# Side-chain chemistry at a minibinder interface with a DUF6511 protein

The surface covered by the binder was a largely helical face of a DUF6511 domain-containing protein from Phyllobacteriaceae, where aromatic and aliphatic side chains lay between loops bearing polar groups. The binder was a three-helix miniprotein of 66 residues. All structures and binding effects described here were predicted by computation, and none was measured.

Target sequence: MRAAITRFNDAVCACCGRTATGFGYAPKAGQPIAWVCDDEGCLQVAKNSYALKQDEFTRCESRAAGRGGEEGGAFLDSIGETDLAKLTPDQWFEFCRRIVAGYRKGLIDELQNEAPF

Starting binder: VSEKFVKAFEEEMAKARELAKKYPAGSPKAEAVLGLGIVKAMLKVKLGEKRANEIVDSMFEWIEEN

The two are predicted to dock like this:
Amino acid sequence: MRAAITRFNDAVCACCGRTATGFGYAPKAGQPIAWVCDDEGCLQVAKNSYALKQDEFTRCESRAAGRGGEEGGAFLDSIGETDLAKLTPDQWFEFCRRIVAGYRKGLIDELQNEAPF
Amino acid sequence: VSEKFVKAFEEEMAKARELAKKYPAGSPKAEAVLGLGIVKAMLKVKLGEKRANEIVDSMFEWIEEN
Repeated sequence: MRAAITRFNDAVCACCGRTATGFGYAPKAGQPIAWVCDDEGCLQVAKNSYALKQDEFTRCESRAAGRGGEEGGAFLDSIGETDLAKLTPDQWFEFCRRIVAGYRKGLIDELQNEAPF
Repeated sequence: VSEKFVKAFEEEMAKARELAKKYPAGSPKAEAVLGLGIVKAMLKVKLGEKRANEIVDSMFEWIEEN
């Protein structure tokens, strides 16, 4: 169960799921620290991420991964290739970067829409 | 989002995040490794673990080398 708790992992941003760059966030002293990128998009949603129950966050994260897959598919469409085995190494690199970008944006969007009380 | 994908995503992203620690946070290599983890999770659900490994595992190595 510890490996599945993204928001309180000091290597992982609680807001975008990328490698964290070093802000610690907690609403009160003594509460567990969620690590957050210093990016404006991540900072804007840190409170919302912190407030979600773990299962709610996992669902947001999973939907965001699907959004990342859509971005990857759009990249494949743009180069006219549907067979992953045929991608050049540079195309694989860009494909993966597009997927992570879509995942990041999707998770931030989910967290903006999952603002709990 | 299927439960099978949620499980595969959690498994592969945990591995990818550990591997990404080799590279500077936010770097192109760290980002590529995370994206490859997501791709592997999707392929495991669609094609099974063996085929997903065959397609993507050499790319983890290529990223490290380049």

Each variant was made from, and compared with, the current lead, initially the starting binder. All mutations were in the binder.

## The first two helices and their connecting loop

With glutamate in place of Lys21 and isoleucine in place of Val56, predicted binding was reduced. Lys21 had grazed target Ala11, and Val56 had rested against target Trp92. The variant could not be placed reliably on the target, leaving the cause unresolved.

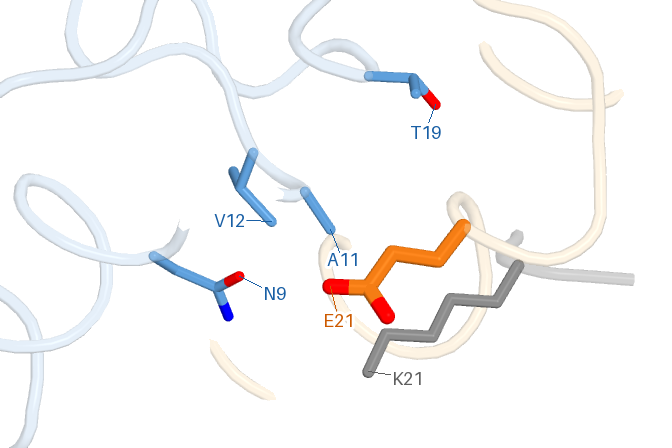
Glutamate in place of Lys21 near target Ala11, with the old side chain gray, the new one orange and target residues blue. The close-ups each come from a single predicted structure, whose polar contacts are dashed; the text goes by what most predictions agree on, which may be fewer bonds.

Glutamate in place of Arg17, serine in place of Gly26 and glutamate in place of Ile38 gave a much lower predicted affinity. No dependable pose emerged. Arg17 had paired with target Glu61 and hydrogen-bonded to target Gly17 and Tyr103, while Ile38 had covered target Ile99 and Tyr103. Charge reversal at the first site and a charge against nonpolar surface at the second were both plausible causes.

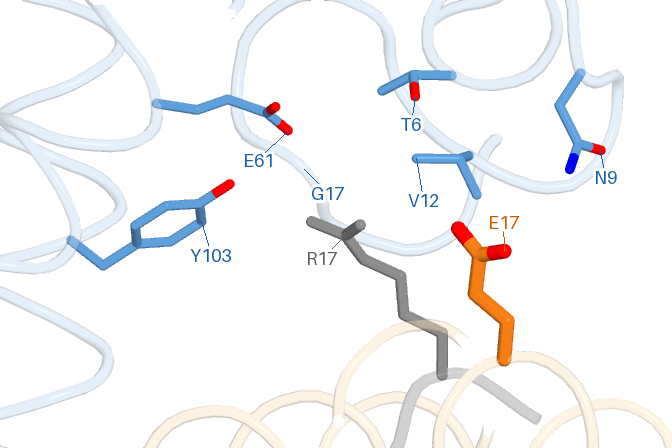
Glutamate in place of Arg17, with target Gly17, Glu61 and Tyr103.

Leucine in place of Ala25, glutamate in place of Gly35 and phenylalanine in place of Val39 were together expected to hurt severely. Gly35 had lain close to target Cys96, Ile99 and Val100, and Val39 against target Trp92 and Phe95. Larger side chains may have crowded this hydrophobic patch, although the pose was too uncertain to tell.

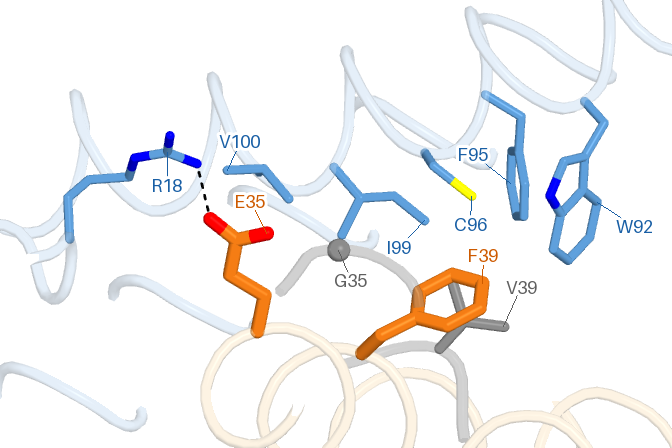
Phenylalanine in place of Val39 and glutamate in place of Gly35, with target Trp92, Phe95 and Cys96.

A variant with tyrosine in place of Val1, serine in place of Ala25 and arginine in place of Met42 was inferior by the score. Tyr1 added contact with target Gly66 and Ser25 hydrogen-bonded to the backbone of target Thr19, whereas Arg42 lost methionine's light contact with target Gly69 and Ile99. These changes did not clearly explain the result.

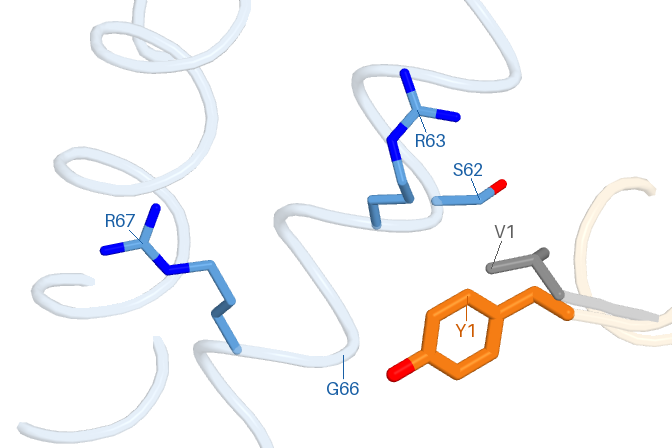
Tyrosine in place of Val1, with target Ser62, Arg63 and Gly66.

## The third helix and target Trp92

Isoleucine in place of Lys21, isoleucine in place of Met59 and proline in place of Trp62 lowered predicted affinity. The binding mode became uncertain. Met59 and Trp62 had together covered target Pro89, Trp92 and Phe93, and proline probably both removed aromatic packing and disturbed the helix.

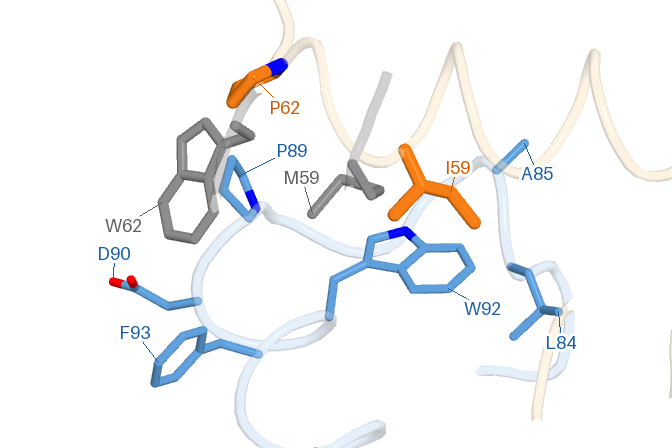
Isoleucine in place of Met59 and proline in place of Trp62, laid onto the earlier pose beside target Pro89, Trp92 and Phe93.

With leucine in place of Ile55 and histidine in place of Met59, predicted binding was greatly improved. Position 55 shifted its contact from target Trp92 to Ala85. His59 kept methionine's packing against target Trp92 and added a hydrogen bond to it, suggesting that a polar ring suited this partly polar aromatic residue. Neither mutation was tested alone, and both entered the current lead.

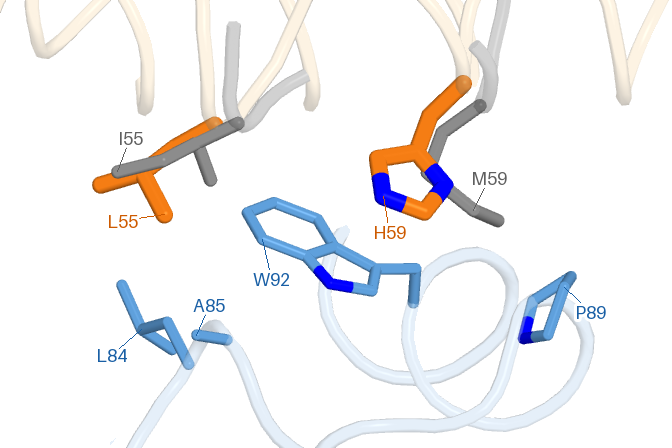
Histidine in place of Met59 and leucine in place of Ile55, with target Ala85 and Trp92.

## The second helix near target Ala65

Phenylalanine in place of Tyr23 with histidine in place of Met42 was expected to hurt. Position 23 had no persistent target contact in either form. His42 exchanged methionine's packing on target Ala65 and Gly69 for a hydrogen bond to the Ala65 backbone, which did not by itself account for the decline.

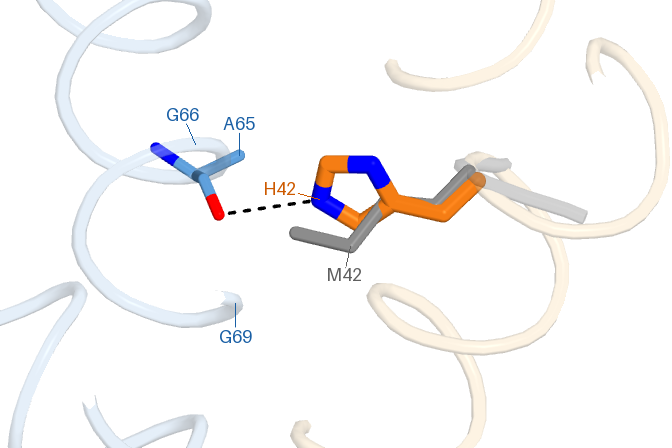
Histidine in place of Met42, with target Ala65 and Gly69.

Predicted affinity was lower for alanine in place of Val39, histidine in place of Met42 and glutamine in place of Leu55. His42 again bonded to the target backbone, but Ala39 retained only Phe95 of valine's target partners Trp92, Phe95 and Ile99. Gln55 merely brushed the target loop at Ala85, where leucine had packed.

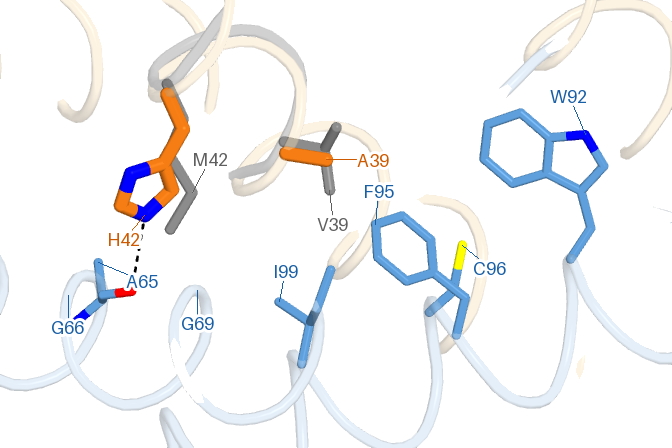
Alanine in place of Val39 and histidine in place of Met42, with target Ala65, Trp92 and Phe95.

Glutamine in place of Val1, alanine in place of Val39 and histidine in place of Met42 proved superior by the score and were carried forward. Gln1 preserved contact with target Ser62, Ala39 only skimmed target Ile99, and His42 bonded to the backbone of target Ala65. Binder Arg17 gained a hydrogen bond to target Thr6, and binder Glu31 a salt bridge with target Arg97. Since the preceding variant shared Ala39 and His42, the difference between them lay in gaining Gln1, keeping Leu55, or both.

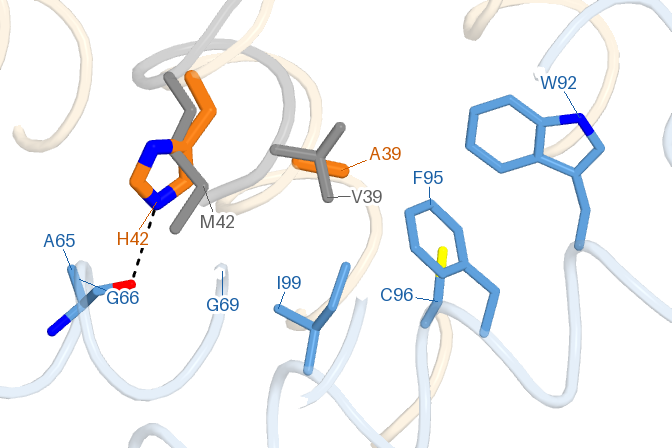
Histidine in place of Met42 and alanine in place of Val39, with target Ala65 and Ile99.

## The target loop at Leu84 and the surrounding surface

Lysine in place of Glu11, glutamine in place of Leu55 and lysine in place of Glu64 sharply reduced predicted binding. Neither lysine engaged the target. Gln55 loosened leucine's packing on target Leu84 and Ala85 without forming hydrogen bonds, and the salt bridge to target Arg97 disappeared.

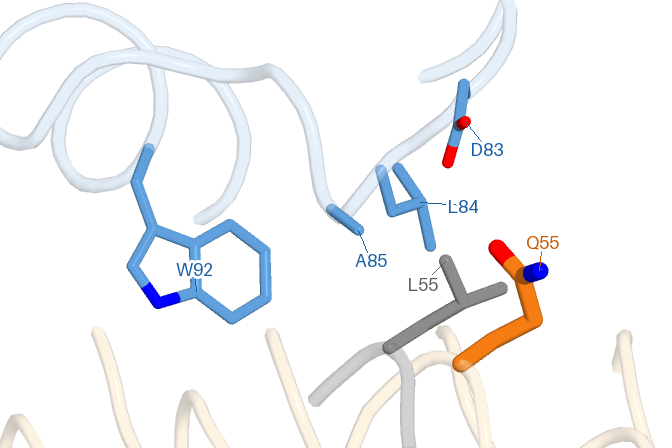
Glutamine in place of Leu55, with target Leu84 and Ala85.

A variant carrying glutamine in place of Glu3, phenylalanine in place of Leu34 and threonine in place of Ile38 was far inferior by the score. It lacked a reliable pose. Leu34 had contacted target Arg18 and Val100, and Ile38 target Ile99, Val100 and Tyr103, so added bulk or lost hydrophobic surface may have spoiled the fit.

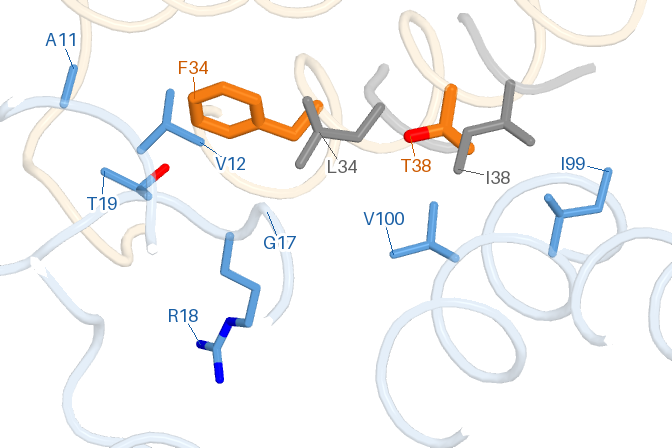
Phenylalanine in place of Leu34 and threonine in place of Ile38, with target Arg18, Ile99 and Val100.

With only lysine in place of Glu11 and glutamine in place of Leu55, predicted affinity was much lower. The earlier decline therefore had not required Lys64. Gln55 scarcely reached target Leu84, and binder Glu31 lost contact with target Arg18 and Arg97.

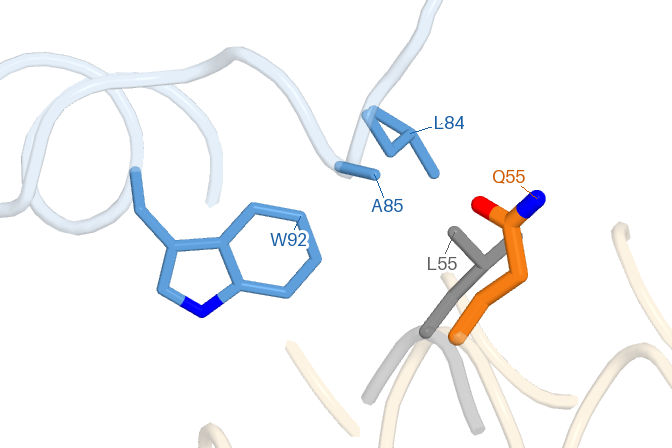
Glutamine in place of Leu55, with target Leu84, Ala85 and Trp92.

Phenylalanine in place of Tyr23 and glutamine in place of Leu55 were expected to hurt considerably. Phe23 stayed clear of the target, and Gln55 made only glancing contacts with target Leu84, Ala85 and Trp92. An amide without hydrogen-bond partners was apparently a poor exchange for leucine.

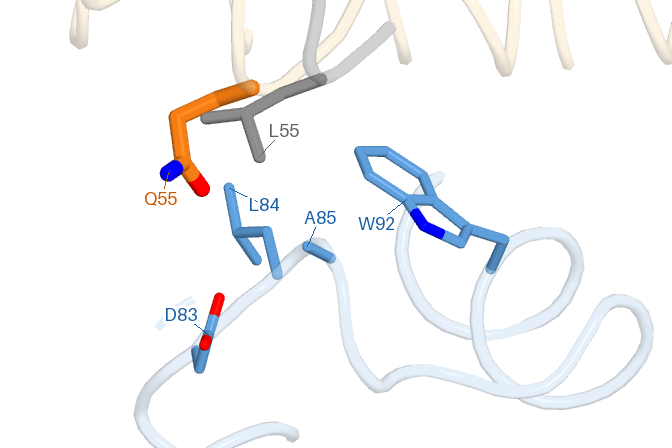
Glutamine in place of Leu55, with target Asp83, Leu84, Ala85 and Trp92.

Predicted binding was reduced by tryptophan in place of Phe5, proline in place of Ala14 and isoleucine in place of Ala25. Trp5 added a hydrogen bond to the backbone of target Ser62, and Ile25 extended from target Thr19 to Thr21. Pro14 lost a faint contact with target Ile5 and may have distorted the first helix enough to outweigh these gains.

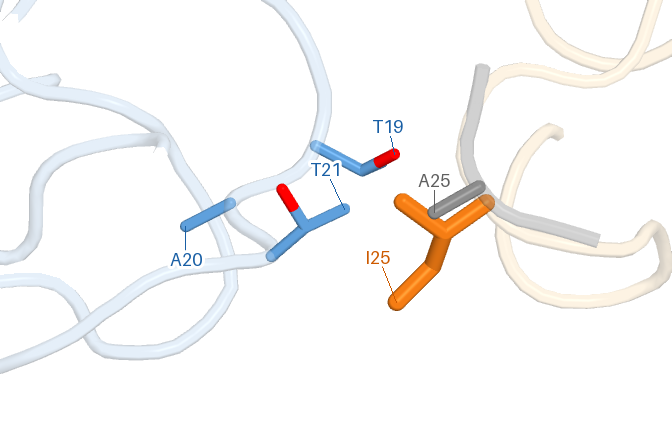
Isoleucine in place of Ala25, with target Thr19 and Thr21.

Alanine in place of Val33, glutamine in place of Leu55 and asparagine in place of Glu65 gave a higher predicted affinity, and this variant became the current lead. Here Gln55 kept leucine's packing on target Leu84 while hydrogen-bonding to target Asp83 and the Leu84 backbone, and its own backbone bonded to that of target Ala85. Ala33 and Asn65 made no lasting target contact, but one or both may have indirectly let the glutamine engage the loop.

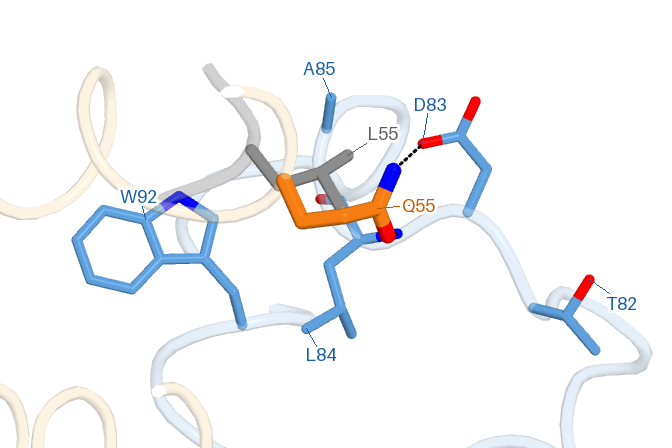
Glutamine in place of Leu55, with target Asp83, Leu84 and Ala85.

Tryptophan in place of Glu10, asparagine in place of Ile38 and arginine in place of Ala39 greatly reduced predicted binding. No trustworthy pose remained. Glu10 had contacted target Ile5, Ile38 target Ile99 and Tyr103, and Ala39 target Phe95. An amide and a bulky cation were probably ill suited to the hydrophobic patch.

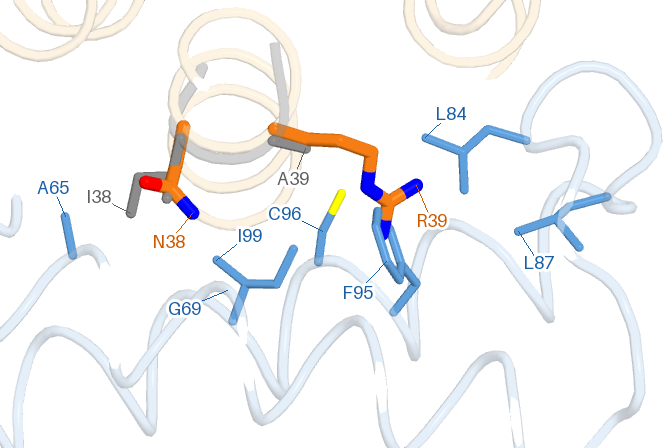
Asparagine in place of Ile38 and arginine in place of Ala39, laid onto the earlier pose beside target Phe95 and Ile99.

## The interface as a whole

The best design carried Gln1, Ala33, Ala39, His42, Gln55, His59 and Asn65. It was far superior to the starting binder by the score, and its interface was predicted with confidence.

Final binder: QSEKFVKAFEEEMAKARELAKKYPAGSPKAEAALGLGIAKAHLKVKLGEKRANEQVDSHFEWIENN

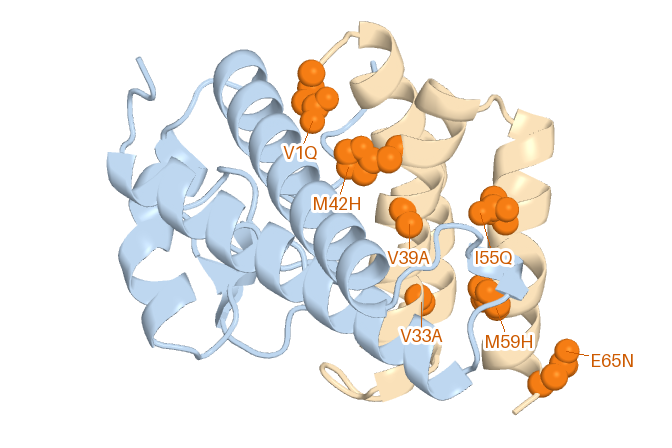
The final complex, with the target pale blue, the binder pale orange and side chains differing from the start as orange spheres.

The predictions favored a hydrophobic center, with binder Leu36, Ile38 and a small residue at 39 against target Trp92, Phe95, Cys96, Ile99 and Tyr103, and binder Trp62 over target Pro89, Trp92 and Phe93. Around it they favored polar groups with definite partners: binder Arg17 with target Thr6, Gly17 and Tyr103, binder Glu31 with target Arg18, binder His42 with the target Ala65 backbone, and binder His59 with target Trp92. Position 55 suited leucine, or glutamine when it hydrogen-bonded to the target loop from Asp83 to Ala85.

Although mutations were tested only in combination, the predictions argued against polar residues at binder position 38, bulky or charged ones at 35 and 39, charge reversal at 17, and proline within the helices.